# Editing a minibinder against a bacterial L,D-transpeptidase domain

The surface this binder covers has two main parts: a stretch of exposed strand edges with hydrophobic side chains between them, and a nearby helix rich in tryptophan and tyrosine. Both belong to the target, a bacterial L,D-TPase catalytic domain-containing protein.

Target sequence: MLYAYVDDTVVASFLVSTGLPDTPTVTGTYYVYVKYLYADMTGPGYYLPDVPYTMYFYNDYGIHGTYWHNNFGQPMSHGCINMETSDAEWLYYWSYVGIMVYIHY

Starting 78-residue minibinder: SILKDAIAKTAAQLRAPSERTIADAARQGPETARRKNAPPEEYRARISQRTRRSIERMLRKLERAGGTHRMGIEVRLQ

Co-folded model of the target and the binder:
Amino acid sequence: MLYAYVDDTVVASFLVSTGLPDTPTVTGTYYVYVKYLYADMTGPGYYLPDVPYTMYFYNDYGIHGTYWHNNFGQPMSHGCINMETSDAEWLYYWSYVGIMVYIHY
Amino acid sequence: SILKDAIAKTAAQLRAPSERTIADAARQGPETARRKNAPPEEYRARISQRTRRSIERMLRKLERAGGTHRMGIEVRLQ
């Protein structure tokens, strides 16, 4: 689950997919350092063009829209946080560069 | 980043879409067709009305409450 909050109040919540067991999502406190309306995501053995509403918070880890699966609530990614694209749109325009991202169990 | 690269390679081979699937997904992606790193002045994508209204409603609530507000994102892993 991903929560958007203001002060101590949750203002929106979203079901998301996080890293697979072999590629777990990192925990800790991070900050969005760059936002792209569309981003190409590439790595060894994969290519995902024009990933919408991408918000990077640490190295190549980001929060973004998802057009290639609908298995939210299940581990699916290489460590990124996969959102349904309409949810990612909301978060993209609500958030700003420098916003804190707190990831924990 | 060496650990991250090794993890991404393994998971990509298990979860990566086929090349045909990637092409199909790209054709079904957002039609605004804006590339990564688009300059801000060229960024003209329209916010959906649902998203705009939701954010405006929240901002009006914060304005009525007054003061300075800290916003953040929490991700709770399973």
């Amino acid at each position: 689950m991903l929560y958007a909050y203001v002060d101590d109040t949750v203002v929106a919540s979203f079901l998301v997919s996080t890293g697979l067991p072999d590629t777990p999502t990192v925990t800790g406190t991070y900050y969005v350092y760059v936002k792209y309306l569309y981003a190409d995501m590439t790595g060894p053995g994969y290519y995902l063009p024009d990933v919408p509403y991408t918000m990077y918070f640490y190295n190549d880890y980001g929060i973004h829209g998802t057009y290639w699966h609908n298995n939210f609530g299940q581990p699916m990614s290489h460590g990124c946080i996969n959102m349904e694209t309409s949810d990612a749109e909301w978060l993209y325009y609500w958030s700003y560069v420098g916003i804190m991202v707190y990831i924990h169990y | 980043s060496i650990l991250k690269d090794a993890i991404a390679k393994t998971a990509a081979q298990l979860r990566a879409p086929s090349e045909r699937t990637i092409a199909d997904a790209a054709r079904q992606g957002p039609e605004t067709a804006r590339r990564k790193n688009a300059p801000p002045e060229e960024y003209r994508a329209r916010i959906s009305q649902r998203t705009r209204r939701s954010i405006e409603r929240m901002l009006r609530k914060l304005e009525r409450a007054g003061g300075t507000h800290r916003m953040g994102i929490e991700v709770r892993l399973q």

All structures and binding effects here are a prediction model's judgments, not measurements.

At the start, binder residues 71 to 76 form a strand that pairs with the target's backbone near both ends of its chain. The binder's second helix lies against the target's Trp90, Tyr93 and Trp94. Each candidate is built from the best design so far, called the reference, and compared with it. Only edits that improve on the reference carry forward.

## Gly72 to Phe and Glu74 to Met

In the binder's strand, Gly72 pairs with target Tyr5, while Glu74 touches target Tyr3 and Tyr5 and hydrogen-bonds to His104. Do greasier side chains help?

Prediction: Binding is about as likely as before. The pose shifts, Phe72 meets target Tyr5 and Met100, and Met74 reaches Tyr102 but loses the His104 hydrogen bond. Gains and losses may cancel.

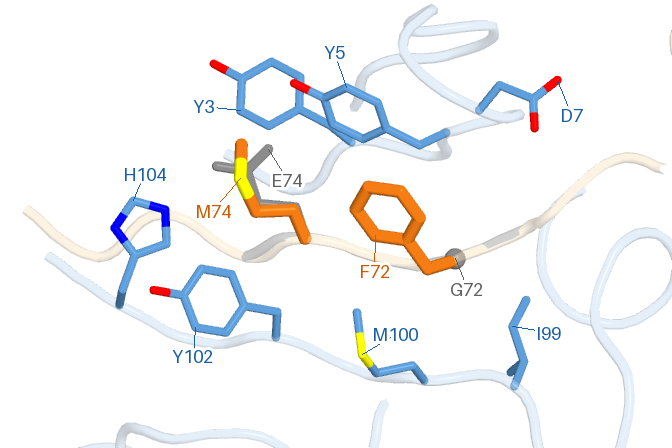
Gly72 to Phe and Glu74 to Met, with old side chains gray, new ones orange, and target residues including Tyr5, Met100 and His104 blue. In every panel, a dashed line is a polar contact in that particular model; the discussion ignores those that don't recur across predictions.

## Met71 to Gln

Met71 begins the binder's strand, against target Trp94 and Tyr96. What does a polar amide do here?

Prediction: By the model, this candidate is more likely to bind, and it becomes the reference. In a shifted pose, Gln71 keeps both aromatic contacts and adds a hydrogen bond to the Trp94 backbone, a plausible source of the gain.

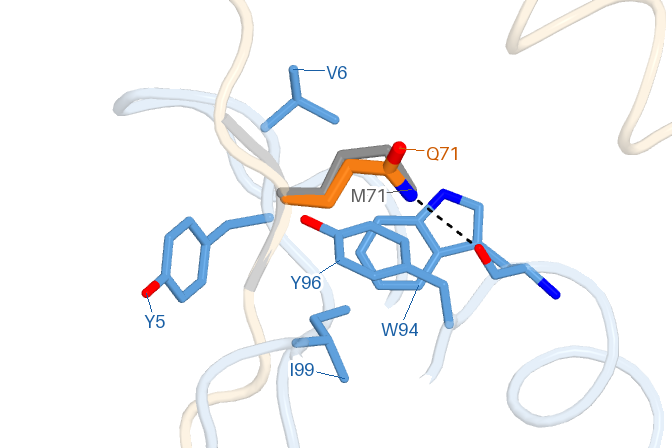
Met71 to Gln beside target Trp94 and Tyr96.

## Ile7 to Pro and Asn37 to Lys

Both sit in binder loops. Ile7 has no steady partner, while Asn37 touches target Tyr38 and hydrogen-bonds to its backbone. Do rigidity and charge matter here?

Prediction: The model sees little difference. The pose moves and Lys37 forms salt bridges with target Asp40 and Asp50, perhaps only compensating for the lost Tyr38 contacts. Pro7 stays unengaged.

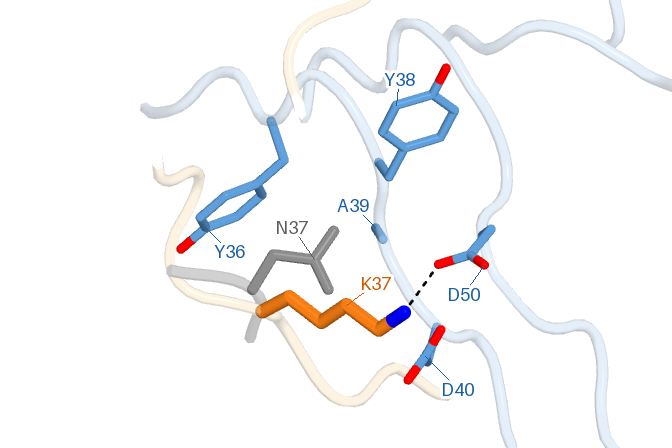
Asn37 to Lys with target Tyr38, Asp40 and Asp50.

## Ala6 to Leu and Arg44 to Val

Neither of these binder loop residues consistently touches the target. What happens when both become more hydrophobic?

Prediction: The candidate is less likely to bind, and the model cannot place it with confidence. That leaves no contacts to explain the drop or to single out either edit.

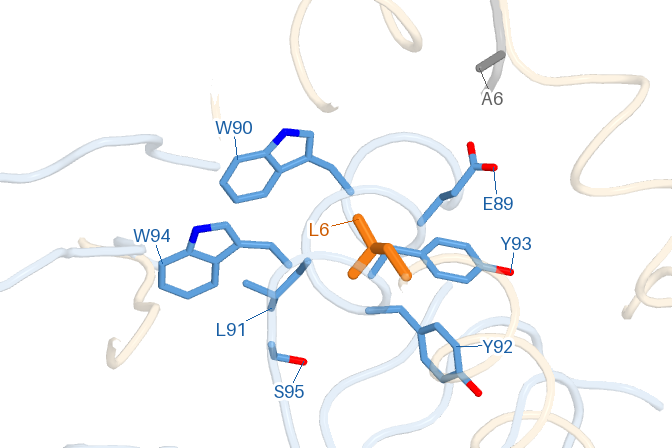
Ala6 to Leu, overlaid on the reference pose, with target residues Glu89 through Ser95.

## Arg20 to Gln

Arg20, in the binder's first helix, makes no lasting target contact. Does its charge count?

Prediction: The computed chance of binding holds steady. Gln20 also stays clear of the target, although the pose shifts and binder Lys36 gains a salt bridge to target Asp50.

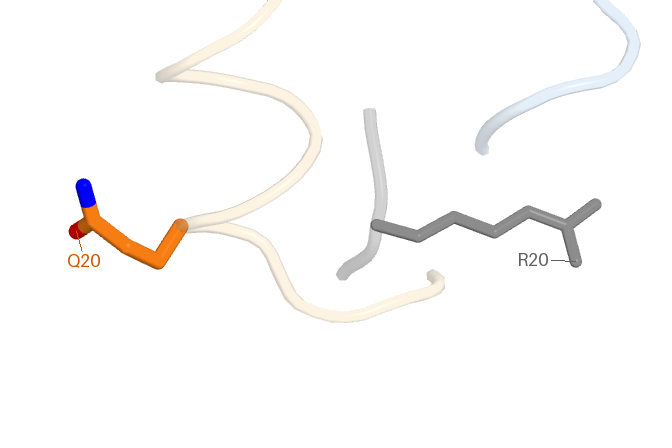
Arg20 to Gln, with the old binder overlaid on the new pose and no target residue close enough to draw.

## Gly29 to Ser and Arg76 to Glu

Gly29, in the first helix, has no regular partner. Arg76, in the strand, pairs with target Met1 and touches Tyr3 and His104. How does a pair that includes a charge reversal fare?

Prediction: It is about as likely to bind as the reference. In the shifted pose, Ser29 remains free and Glu76 loses Tyr3 but keeps the rest. Backbone pairing probably matters more than charge here.

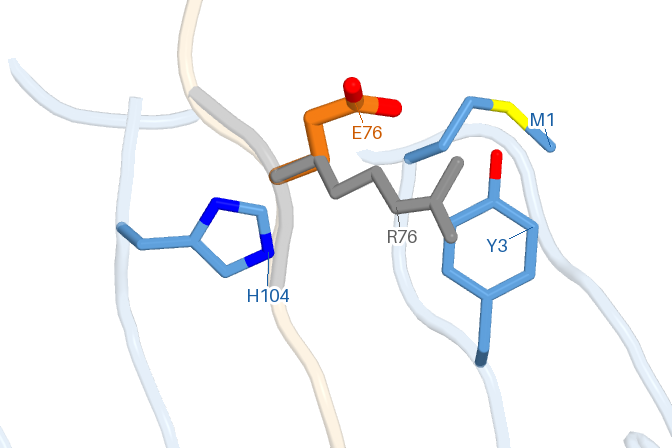
Arg76 to Glu with target Met1, Tyr3 and His104.

## Ile47 to His and Ser48 to Val

In the loop before the binder's second helix, Ile47 rests on target Tyr93 and Ser48 grazes Glu89. What follows from swapping their polarities?

Prediction: The model has no clear preference. The binder repositions, His47 hydrogen-bonds to target Tyr36, and Val48 finds no stable contact. One interaction seems to substitute for another.

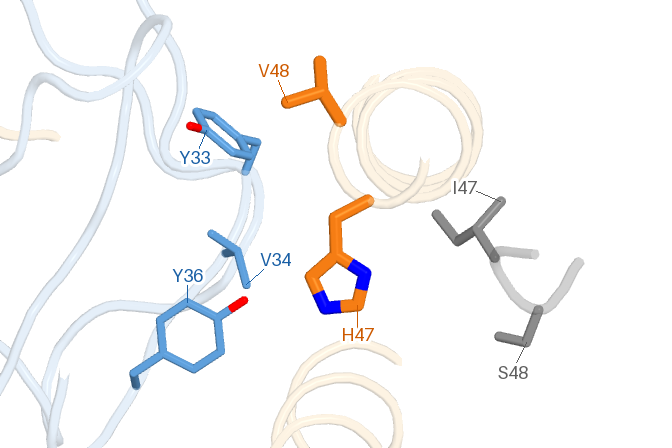
Ile47 to His and Ser48 to Val near target Tyr33, Val34 and Tyr36, with the old binder overlaid on the new pose.

## Ile7 to Pro and Pro17 to Met

Ile7 in the binder's opening loop and Pro17 in its first helix both lack steady contacts. What if the loop gains a proline and the helix loses one?

Prediction: This candidate is far more likely to bind, by the model, and becomes the reference. The pose changes: Met17 lies against target Tyr96, and Pro7 brushes Tyr31, Tyr96 and Gly98. Binder Ile2, Leu3 and Asp5 now reach target Tyr5, Asp7 and Tyr31 respectively, while binder Gln71 loses its hydrogen bond to Trp94.

Proline often disrupts helices, so replacing it may help this end of the binder settle onto the target. Pro7 brings no gain when paired with Lys37, but Met17 is not tested alone, so the credit belongs to the pair.

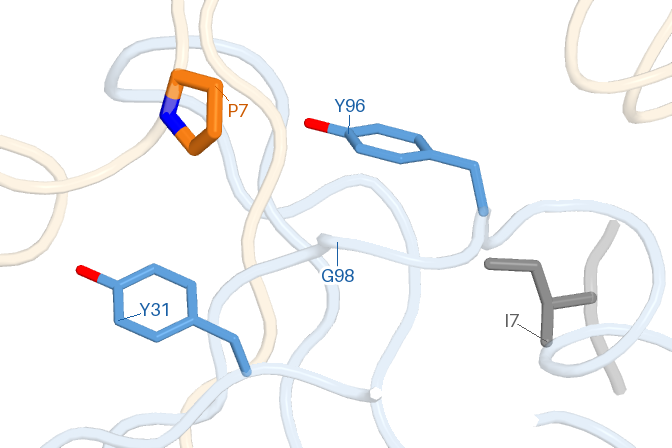
Ile7 to Pro near target Tyr31, Tyr96 and Gly98, with the old binder overlaid on the new pose.

## Leu3 to Tyr

Leu3, in the opening loop, now touches target Tyr5 and Asp7. Does an aromatic ring suit the spot?

Prediction: Binding looks no more or less likely. Binder Tyr3 retains only the Tyr5 contact, and its neighbors lose some of theirs, suggesting that these individual contacts are dispensable.

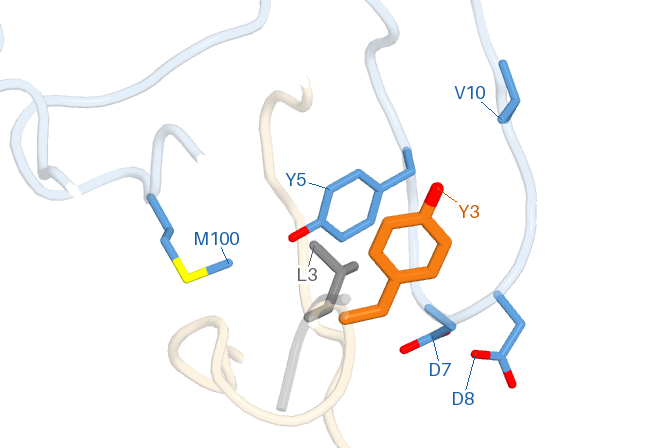
Leu3 to Tyr with target Tyr5, Asp7 and Asp8.

## Arg46 to Glu

The loop residue Arg46 hydrogen-bonds through its backbone to target Tyr93. Does reversing its charge matter?

Prediction: The modelled outlook is essentially unchanged. Glu46 only skims target Tyr53, Glu89 and Tyr93, so the position appears peripheral.

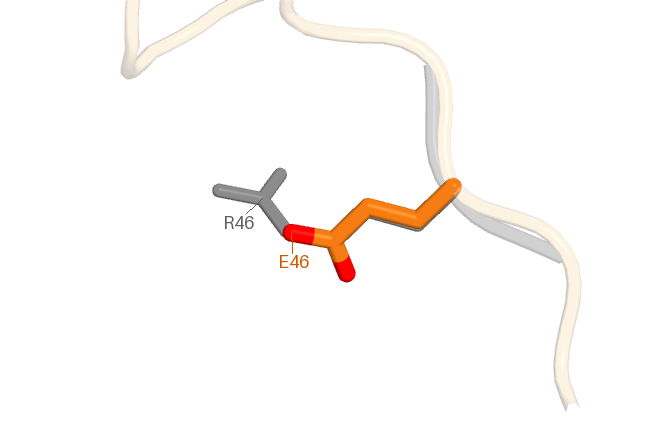
Arg46 to Glu, with no target residue near enough to show.

## Lys36 to Arg and Ile73 to Leu

Lys36, in the first helix, forms salt bridges with target Asp40 and Asp50. Ile73, in the strand, nestles among target Leu2, Ile63, Leu91, Ile99 and Val101. What do two conservative edits do?

Prediction: The candidate comes out level with the reference. Arg36 keeps both bridges, while Leu73 exchanges target Leu2 and Ile63 for Ala4 and Trp94. New contacts from binder Gln28 and Thr32 to target Leu37 and Tyr38 could offset any cost.

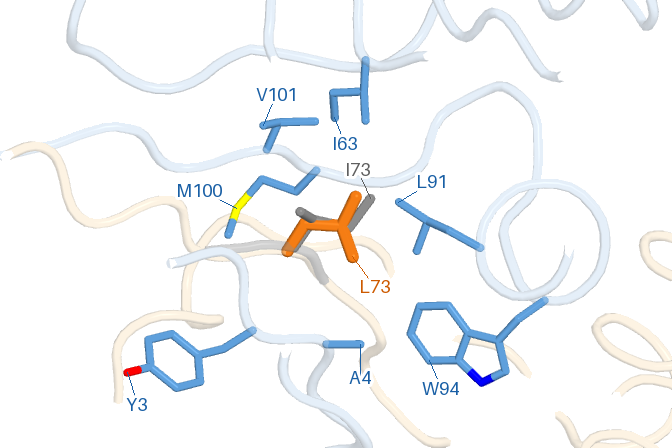
Ile73 to Leu among target Ala4, Ile63, Leu91 and Trp94.

## Leu14 to Phe and Leu77 to Phe

Leu14, in the first helix, touches target Tyr96. Leu77, just past the strand, contacts target Thr18, Thr25 and residues 103 to 105. Is larger better?

Prediction: By the model, binding is similarly likely. Phe14 keeps Tyr96, and Phe77 adds target Thr27 while retaining most earlier contacts. Both sites seem to accept bulk without rewarding it.

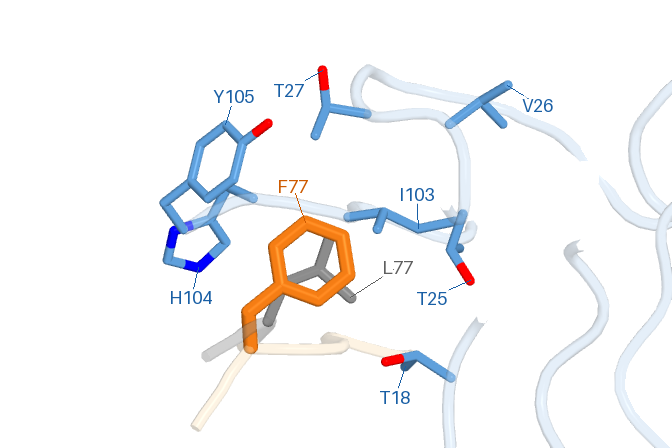
Leu77 to Phe with target Thr18, Thr25, Thr27 and Tyr105.

## Lys9 to Tyr and Ser18 to Tyr

Lys9, in the opening loop, leans on target Tyr96, and Ser18, in the first helix, scarcely reaches Tyr93. How do tyrosines fare against tyrosines?

Prediction: The model finds this candidate more likely to bind, making it the new reference. Tyr9 keeps the Tyr96 contact, Tyr18 settles against Tyr93, and binder Ala25 moves from target Tyr93 to Tyr92. Broad rings plausibly cover this aromatic patch better, though the two edits' shares are unresolved.

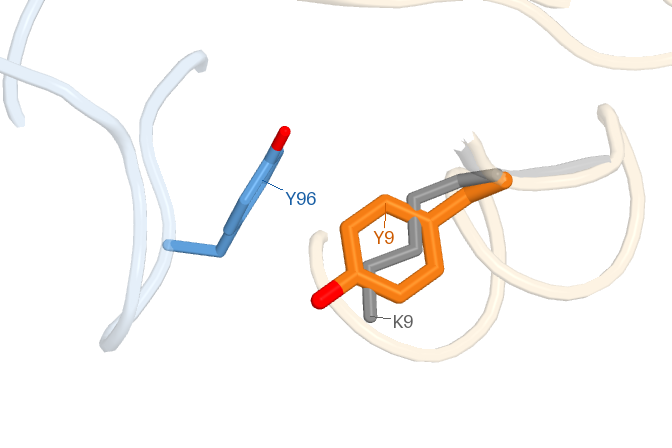
Lys9 to Tyr beside target Tyr96.

## Gln71 to Met and Arg76 to Glu

At the strand's ends, Gln71 touches target Val6, Trp94 and Tyr96, and Arg76 contacts Met1, Tyr3 and His104. What does restoring methionine alongside the charge reversal do?

Prediction: The likelihood of binding barely moves. Met71 keeps all three contacts, and Glu76 again loses Tyr3. Glutamine's earlier advantage may have disappeared along with its hydrogen bond.

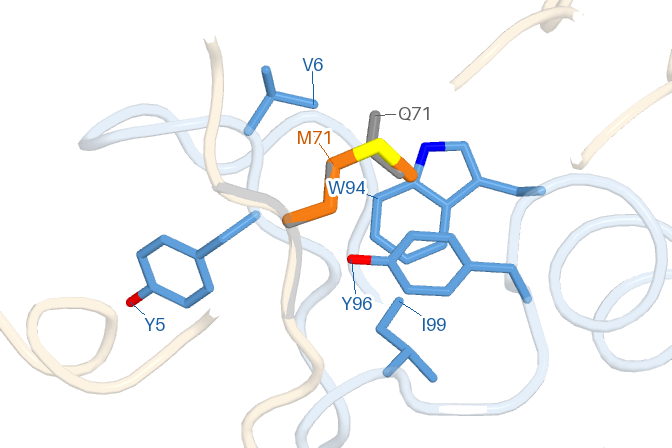
Gln71 to Met with target Val6, Trp94 and Tyr96.

## Gln71 to Met and Glu74 to His

Gln71 has those same partners, while Glu74, mid-strand, hydrogen-bonds to target Tyr5 and His104. Does histidine change the picture?

Prediction: This candidate and the reference are about equally likely to bind. Met71 trades target Val6 for Ile99. His74 loses both side-chain hydrogen bonds but keeps its backbone pairing and rests against target Tyr5 and Tyr102, which may be enough.

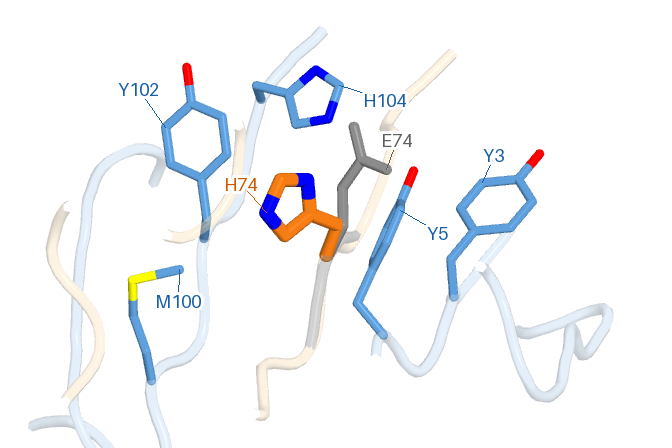
Glu74 to His among target Tyr3, Tyr5, Tyr102 and His104.

## Ile73 to Leu

The strand's Ile73 still occupies the target's hydrophobic pocket, reaching Leu2, Ile63 and Ile99. What does leucine do on its own?

Prediction: Binding becomes less likely in the model. Leu73 gives up those three contacts and gains target Ala4 and Trp94, while binder Lys36 loses its bridge to target Asp40. Isoleucine's branching probably fits better, a difference that Arg36 or the earlier reference may have masked.

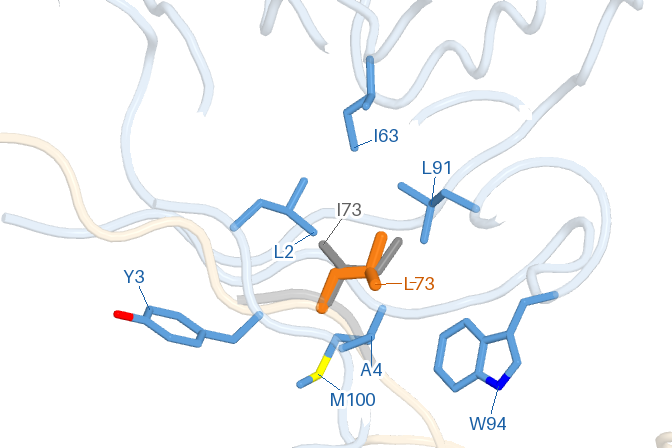
Ile73 to Leu with target Leu2, Ala4, Ile63 and Trp94.

## Tyr9 to Phe

Tyr9, in the binder's opening loop, lies against target Tyr96. Does its hydroxyl matter?

Prediction: Without it, the design is less likely to bind, by the model. Phe9 still touches Tyr96, so local contacts do not explain the result. Elsewhere, binder Lys36 loses both salt bridges as the first helix's contacts rearrange, which may contribute.

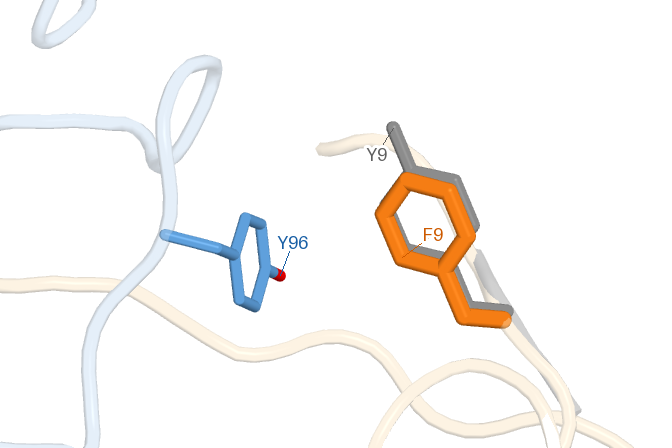
Tyr9 to Phe beside target Tyr96.

## Gln71 to Val

Gln71 sits against target Val6, Trp94 and Tyr96. How does a short, branched residue fare at the start of the strand?

Prediction: The model rates binding about the same. Val71 loses Val6 but keeps both aromatic partners, suggesting that this position now tolerates several side chains.

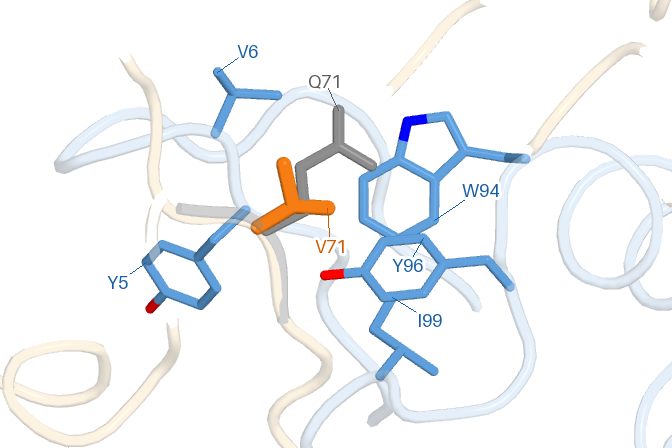
Gln71 to Val with target Val6, Trp94 and Tyr96.

## The resulting design and what the target favors

The best design carries Ile7 to Pro, Lys9 to Tyr, Pro17 to Met, Ser18 to Tyr and Met71 to Gln. By the model, it is far more likely to bind than the start, and its interface is confidently predicted.

Final sequence: SILKDAPAYTAAQLRAMYERTIADAARQGPETARRKNAPPEEYRARISQRTRRSIERMLRKLERAGGTHRQGIEVRLQ

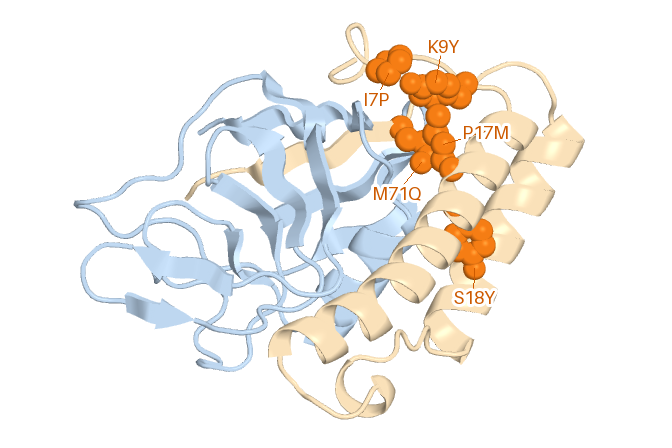
The final complex, with the target pale blue, the binder pale orange, and side chains that differ from the start as orange spheres.

The predictions favor a binder strand paired with both target strand edges, with hydrophobic side chains at binder positions 73, 75 and 77. Isoleucine is preferred at 73, while 77 accepts leucine or phenylalanine. Positions 74 and 76 tolerate variety, as does 71 in the final pose.

They also favor covering the target's Tyr93 and Tyr96 with hydrophobic or aromatic residues, here binder Tyr9, Leu14, Met17 and Tyr18, with Pro7 in the opening loop. Binder Ile55 and Met58 cover the neighboring tryptophans, and lysine or arginine at 36 complements target Asp40 and Asp50.

The predictions argue against leucine alone at 73, phenylalanine at 9, and Leu6 combined with Val44. Extra bulk at 14 and 77 brings no predicted benefit; the largest gain comes as the binder's opening loop and first helix engage more of the target.